# Antibody contacts with a cytochrome b5 heme-binding protein

The target is a cytochrome b5 heme-binding domain-containing protein from Actinomycetes: MGYTMDQVKANNTSASCWTVIDNNVYNLTNWISSHPGGAGAIRSLCGVDGTSSFKAQHANQSNPASRLSSYLLGPLSR

The starting antibody Fv has heavy (HC) and light (LC) chains, each numbered sequentially: VH: EVQLQQSGPELVKPGASVKISCKASGYTFTRSFMNWVKQSPEKSLEWIGEMHAYVGLTTYNQNFKAKATLTVDQSSSTAYMQLKSLTSEDSAVYYCARKLVSVSPNEEQIMDVWGTGTTVTVSS VL: DIQMTQSPASLSASVGATVTITCRTSENIYNKLAWYQQRQGKSPQLLVYAASKLEDGVPSRFSGSGSGTQYSLKINSLQSEDVARYYCQHTLFPPFTFGGGTQLEIK

Structure prediction before any mutation:
């Protein structure tokens, strides 16, 4: 039920954007295509482990974390 | 055939709690979110929250964060919603609805199948 | 939260008529909009998603359109079986709010 880092790396563009945050894999493609403001920061997460970047950008904010949850695919598998 | 079978009607007293079940069949439960929706007697719909059926990550509508608790049992493919401290304002029909996770950029994540509904009546 | 304003609240039309239900949103939802039909005593059923895509099994007399903050559901050649309550919902980000609903009747 998990996704590999190779699958995440294969989805590294704005048109198909996956990232890893806290060992969970997210498909952020619809966030990029349909969220005004902040899409540039989200694009930087595509295809990589975005945990530290996401947390640094949103450290004291609950709304981005709540929105992120709706894009969850499943756990990262080793 | 995809089905979401919900538990039967509940008649309860104010202050009590109820736990509603939603048993899923015909699809991969763990590759989905289960959503919950309230339909008031006036027919308004309110989204309560959703839970990822494998990871357990949950997002609540702020209006329901003190009222509802979502859980799942993966082994039985069953989602649950507990409502606590019931009042007459909680009398409603409650629905579960699935949302499949999307691995494709062209696939939309939407509430495409709804459960059978559970009527909760809180009597004074 | 994104507010969804659905109109009209109720609608009466003859069999064979064309009717239109509208949904306005408080901000751009980027076509992340769904339409549901709920017949009396039944669960809601998905009709349209992504503003204009018809769910499998839904008759082609139903169509969705719109963009930005204004969306419509159109029913051509209204049938007696279309008597129901209709809702829009945005699917952009939580909370996924619904419109107030439109009750459709045959006169």
């Amino acid at each position: 039920m998990g996704y590999t880092m190779d699958q995440v790396k294969a989805n590294n563009t704005s048109a198909s954007c996956w990232t890893v945050i806290d060992n969970n894999v997210y498909n952020l493609t619809n966030w990029i295509s349909s969220h005004p403001g902040g899409a540039g920061a989200i694009r930087s997460l595509c295809g990589v482990d975005g945990t530290s970047s996401f947390k640094a950008q949103h450290a004291n904010q609950s709304n981005p974390a709540s929105r992120l949850s709706s894009y969850l695919l499943g756990p990262l598998s080793r | 055939e995809v089905q979401l079978q919900q538990s039967g009607p509940e008649l309860v007293k104010p202050g009590a709690s109820v736990k509603i079940s939603c048993k899923a069949s015909g699809y991969t439960f763990t590759r989905s979110f289960m959503n919950w929706v309230k339909q008031s007697p006036e027919k308004s719909l309110e989204w309560i929250g959703e839970m990822h059926a494998y990871v357990g990550l949950t997002t609540y509508n702020q209006n329901f964060k003190a009222k509802a608790t979502l859980t799942v049992d993966q082994s039985s493919s069953t989602a649950y919603m507990q409502l606590k401290s019931l009042t007459s304002e909680d009398s409603a029909v409650y629905y579960c609805a699935r949302k499949l996770v999307s691995v494709s950029p062209n696939e939309e994540q939407i509430m495409d199948v709804w459960g059978t509904g559970t009527t909760v009546t809180v009597s004074s | 939260d994104i507010q969804m304003t659905q109109s009209p609240a109720s609608l009466s039309a003859s069999v064979g008529a064309t009717v239109t239900i509208t949904c306005r949103t408080s901000e751009n939802i980027y076509n992340k909009l769904a339409w549901y039909q709920q017949r009396q005593g039944k669960s809601p059923q998905l009709l349209v998603y992504a503003a204009s895509k018809l769910e499998d099994g839904v008759p082609s007399r139903f169509s969705g359109s719109g963009s930005g903050t204004q969306y419509s559901l159109k029913i051509n050649s209204l049938q007696s079986e279309d008597v129901a309550r209709y809702y829009c919902q945005h699917t952009l980000f939580p909370p996924f709010t619904f419109g107030g609903g439109t009750q459709l009747e045959i006169k």

All structures and binding effects described here are computer predictions, not laboratory measurements.

## CDR-H2 and CDR-L3

The mutant HC Tyr54Ile + LC Leu92Arg ranks about level with the starting design, which remains the baseline. HC Tyr54 lies against target Met1 and Pro75, whereas isoleucine reaches only Met1. LC Arg92 hydrogen-bonds to the target's Ser34 backbone, which leucine merely grazed. Gains and losses may cancel.

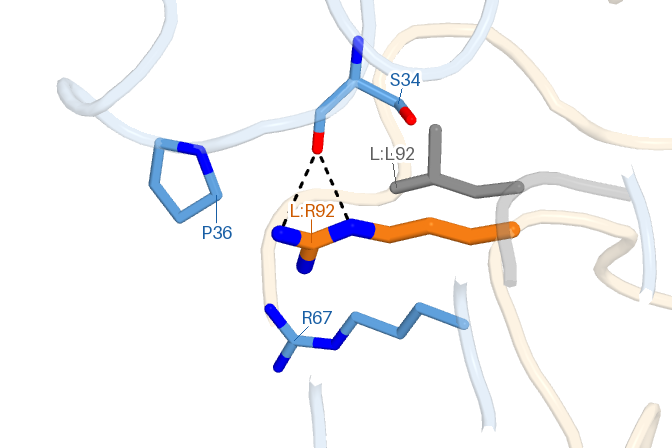
LC Leu92Arg near target Ser34, Pro36 and Arg67, with the old side chain gray, the new one orange and target residues blue. Each close-up shows one of several predicted models, with close polar atoms joined by dashes; a bond that most other predictions lack is treated as absent in the text.

HC Val55Thr + LC Phe93Gly is predicted to impair binding. Threonine keeps valine's contact with target Leu72 but loses Gly74, and glycine removes the ring resting on target Arg67. Both changes give up nonpolar surface, a plausible cause.

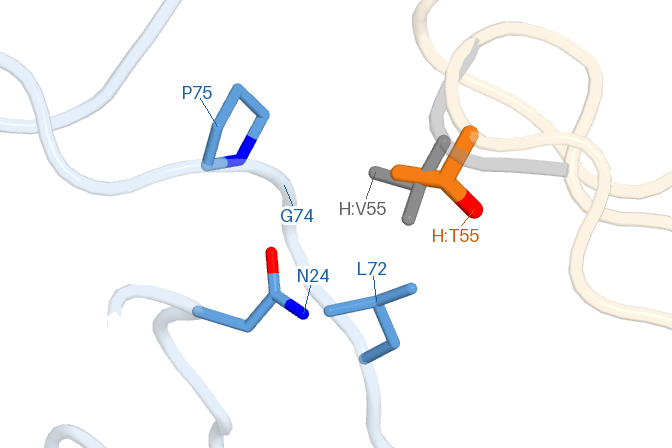
HC Val55Thr beside target Asn24, Leu72, Gly74 and Pro75.

With HC Val101Phe + LC Pro94Tyr, the modelled interface deteriorates. HC Phe101 meets target Leu73, as valine did. LC Tyr94 keeps proline's contact with target Ser70, bonds to its backbone and reaches Ser66. However, CDR-H2 loses contacts with target Leu73 and Gly74, so the added bulk may unsettle the fit.

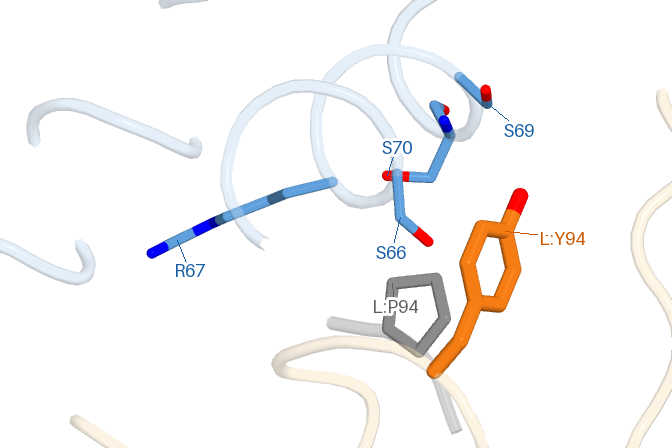
LC Pro94Tyr with target Ser66, Arg67, Ser69 and Ser70.

## Around target Leu72, Leu73 and the Asn30 helix

HC Phe33Val + HC Ser102Pro ranks far worse, with no reliable binding arrangement. In the baseline, HC Phe33 covers target Ser70 and Leu72, and the HC Ser102 backbone bonds to target Asn27. Valine has less reach, while proline restricts the backbone and lacks an amide hydrogen. Either could be responsible.

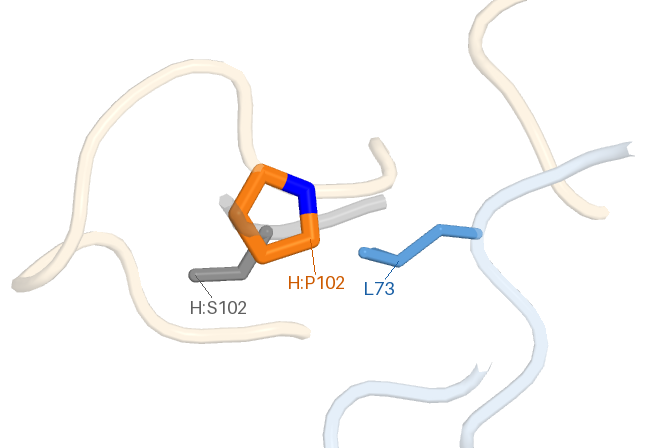
HC Ser102Pro near target Leu73, overlaid on the earlier design's pose.

Predicted binding is essentially unchanged for HC Val101Ile + LC Lys32Tyr, so the baseline stays. Isoleucine preserves the contact with target Leu73. Tyrosine retains lysine's hydrogen bond to target Asn30 and adds one to Ser33, but the bond from HC Ser102 to target Asn27 disappears.

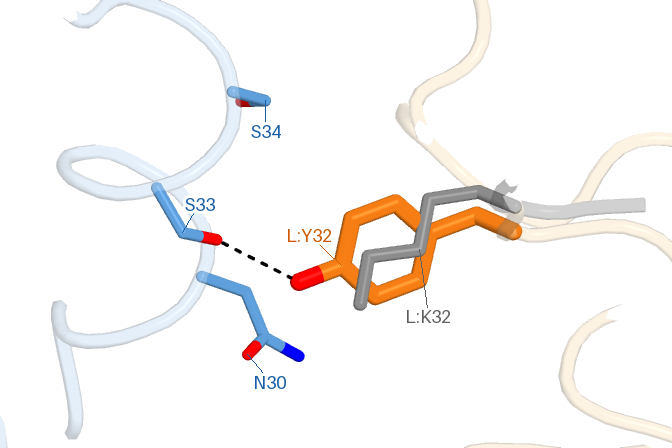
LC Lys32Tyr facing target Asn30, Ser33 and Ser34.

HC Leu57Phe + LC Lys32Thr ranks much worse, and the complex cannot be modelled with confidence. HC Leu57 normally sits against target Ser69 and Leu72, where a rigid ring might not fit. Threonine may also be too short to reach target Asn30 as lysine does.

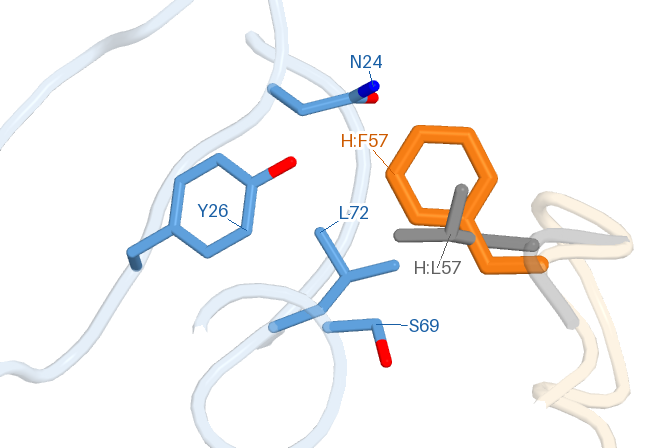
HC Leu57Phe among target Asn24, Tyr26, Ser69 and Leu72.

HC Leu57Ile + LC Pro94Ser makes little difference to the ranking and is not kept. Isoleucine holds target Leu72 but releases Ser69. Serine gives up proline's packing on target Ser70 and only brushes Ser66. LC Lys32 also loses its bond to target Asn30, suggesting that these contacts are individually dispensable.

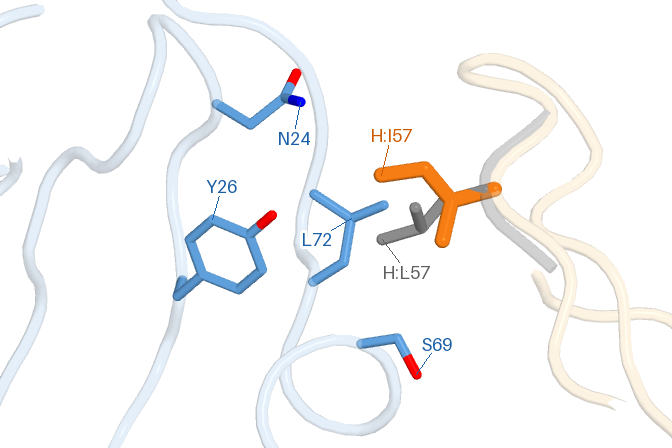
HC Leu57Ile near target Asn24, Tyr26, Ser69 and Leu72.

Predicted binding is weaker for LC Tyr30Lys + LC Leu92Trp. Lysine takes over tyrosine's contact with target Ser34, and tryptophan presses on that serine more than leucine did. Meanwhile, LC Lys32 loses target Asn30 and LC Pro94 loses target Ser70. The previous mutant tolerates both losses, so the contacts do not readily explain this result.

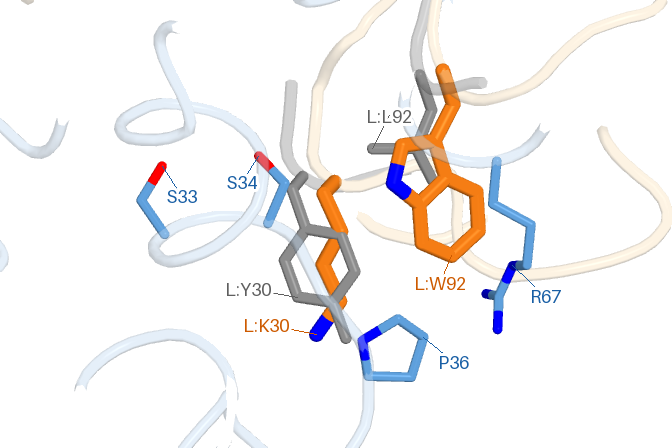
LC Tyr30Lys + LC Leu92Trp beside target Ser33, Ser34, Pro36 and Arg67.

## The target's N-terminus and Trp18

HC Tyr54Trp + LC Phe96Tyr is predicted to improve binding and becomes the baseline. The larger indole keeps tyrosine's contacts with target Met1 and Pro75 and extends to Gly2. LC residue 96 only skims target Ser70 with either ring. Elsewhere, HC Val55 gains target Asn24, while HC Val103 loses target Trp18. Broader coverage by tryptophan is a plausible explanation, although neither change is tested alone.

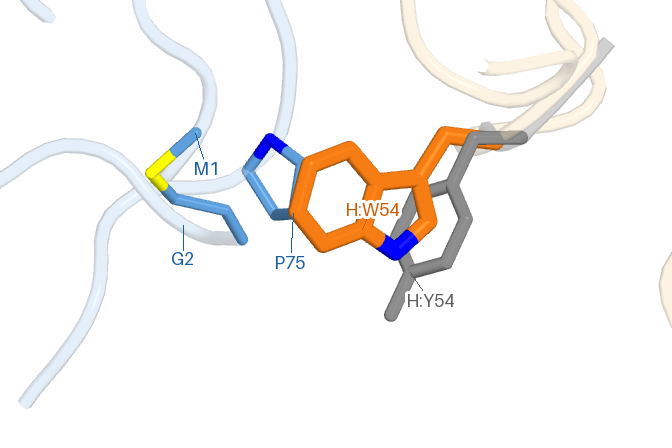
HC Tyr54Trp against target Met1, Gly2 and Pro75.

The modelled interface improves with HC Val103Thr + HC Ser104Lys, and both changes are carried forward. In the baseline, HC Val103 packs only against target Tyr3. Threonine, similar in shape but more polar, also reaches Trp18 and Leu73, as valine did in the starting design. HC Lys104, like serine, scarcely meets target Asn27. The pair may seat CDR-H3 better, even though HC Phe33 slips off target Leu72.

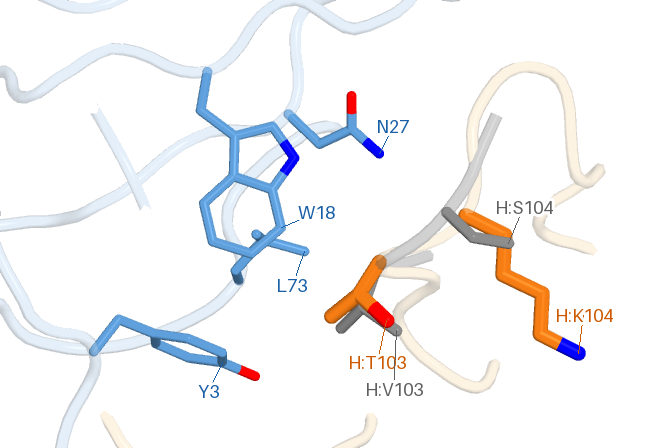
HC Val103Thr + HC Ser104Lys with target Tyr3, Trp18, Asn27 and Leu73.

## The target's Ser66 to Leu73 stretch and the CDR-H3 tip

LC Phe93Ile + LC Pro94Arg ranks worse than this updated baseline. Isoleucine largely loses phenylalanine's contact with target Arg67. Arginine stays on target Ser70 and bonds to Ser69, but HC Phe33 and HC Thr59 both let go of Ser69. The new bond appears to replace existing contacts, and a positive charge near target Arg67 may be unfavorable.

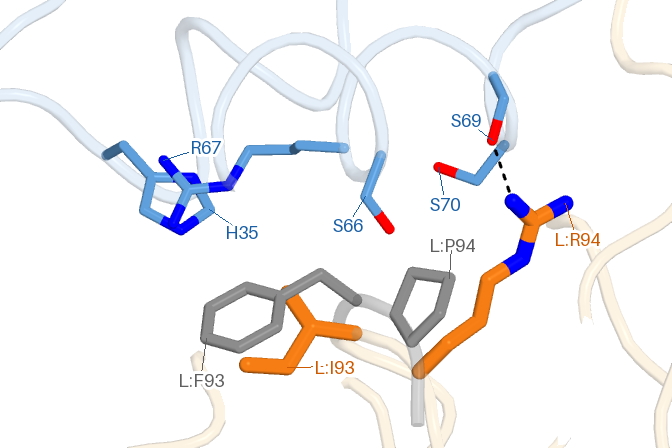
LC Phe93Ile + LC Pro94Arg near target His35, Ser66, Arg67, Ser69 and Ser70.

For HC Ser102Leu + HC Pro105Trp, predicted binding is far weaker and no dependable pose emerges. The original serine bonds through its backbone to target Asn27, and the proline rests on target Ser16. Much larger side chains could crowd this surface or reshape CDR-H3.

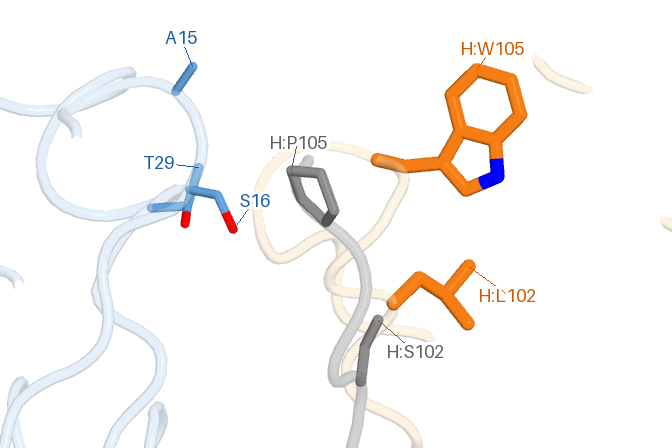
HC Ser102Leu + HC Pro105Trp near target Ala15, Ser16 and Thr29, overlaid on the earlier design's pose.

HC His52Tyr + LC Lys32Ala ranks far below the baseline, also without a trustworthy pose. Histidine packs against target Leu72 and bonds to the Leu73 backbone, a geometry that the longer tyrosine may not reproduce. LC Lys32 makes only glancing contact with target Asn30 and Ser34 in this baseline. That points toward the histidine change, although both mutants with a short LC residue 32 fare badly.

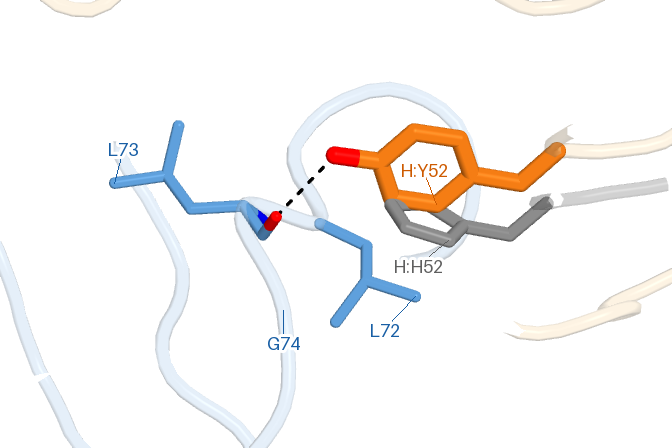
HC His52Tyr next to target Leu72, Leu73 and Gly74.

HC Leu57Ala + LC Pro94Asn leaves predicted binding about where it was and is set aside. Alanine loses target Ser69 and nearly loses Leu72. Asparagine replaces proline's packing with hydrogen bonds to target Ser66, Ser69 and Ser70. These may offset the lost packing, but new hydrogen bonds need not bring a net gain, since polar groups must first shed water.

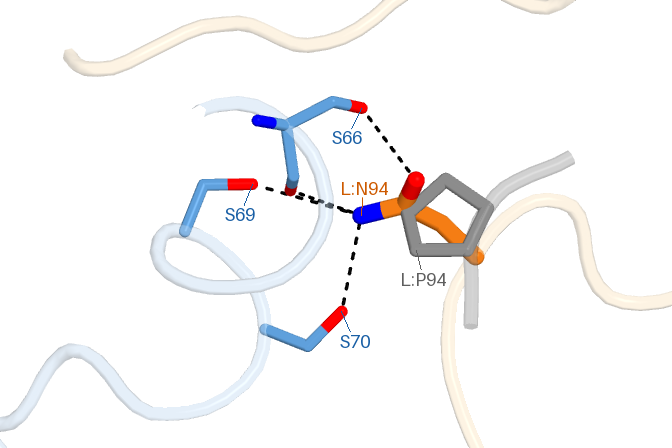
LC Pro94Asn with target Ser66, Ser69 and Ser70.

HC Leu57Ile + LC Phe93Met ranks better and becomes the baseline. Isoleucine again keeps target Leu72 and releases Ser69. Flexible methionine preserves phenylalanine's packing on target Arg67, which LC Leu92 now joins, while HC Thr59 loses its bond to target Ser69. HC Leu57Ile appeared earlier in a neutral mutant, which hints at methionine's contribution, but the partner change and the baseline both differ.

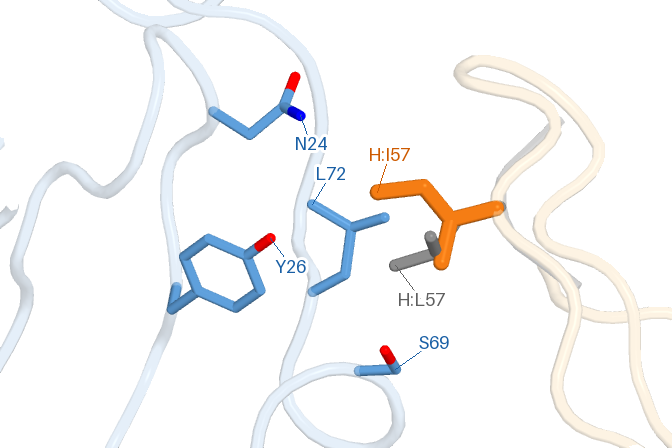
HC Leu57Ile alongside target Asn24, Tyr26, Ser69 and Leu72.

## What the target wants from a binder

The best design carries HC Tyr54Trp + HC Leu57Ile + HC Val103Thr + HC Ser104Lys + LC Phe93Met + LC Phe96Tyr. It ranks far better than the start and has a confidently modelled interface.

Its sequence is: VH: EVQLQQSGPELVKPGASVKISCKASGYTFTRSFMNWVKQSPEKSLEWIGEMHAWVGITTYNQNFKAKATLTVDQSSSTAYMQLKSLTSEDSAVYYCARKLVSTKPNEEQIMDVWGTGTTVTVSS VL: DIQMTQSPASLSASVGATVTITCRTSENIYNKLAWYQQRQGKSPQLLVYAASKLEDGVPSRFSGSGSGTQYSLKINSLQSEDVARYYCQHTLMPPYTFGGGTQLEIK

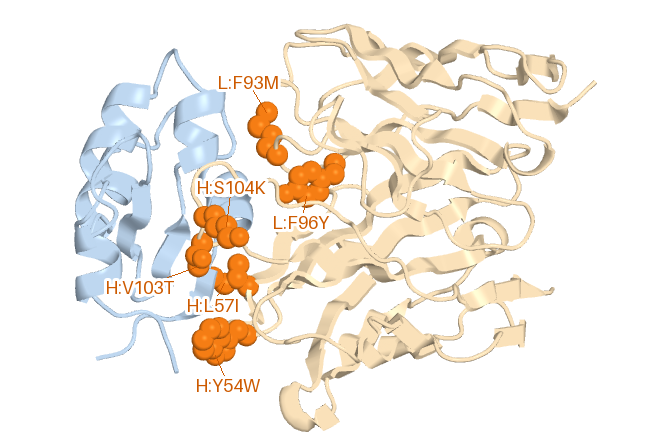
The final complex, with the target pale blue, the binder pale orange and side chains that differ from the start as orange spheres.

The predictions favor close, mostly nonpolar coverage of the target's Leu72 to Pro75 strand region. HC Phe33, Val55, Ile57 and Val101 supply it, HC His52 adds a bond to the target's backbone, and a broad aromatic at HC 54 extends the coverage to the target's N-terminus. A compact threonine at HC 103 suits target Tyr3, Trp18 and Leu73, with HC Ser102 and Pro105 retained around it.

On the light chain, the predictions favor methionine or phenylalanine at LC 93 against target Arg67. They tolerate proline, serine or asparagine at LC 94 beside the target's serines, and a long hydrogen-bonding side chain at LC 32.

They argue against larger rings at HC 52, 57, 101 and 105, replacing HC Phe33 or Ser102, shortening LC 32, glycine or isoleucine at LC 93, and bulk at LC 94. Because every mutant pairs two changes, these preferences are inferences rather than isolated effects.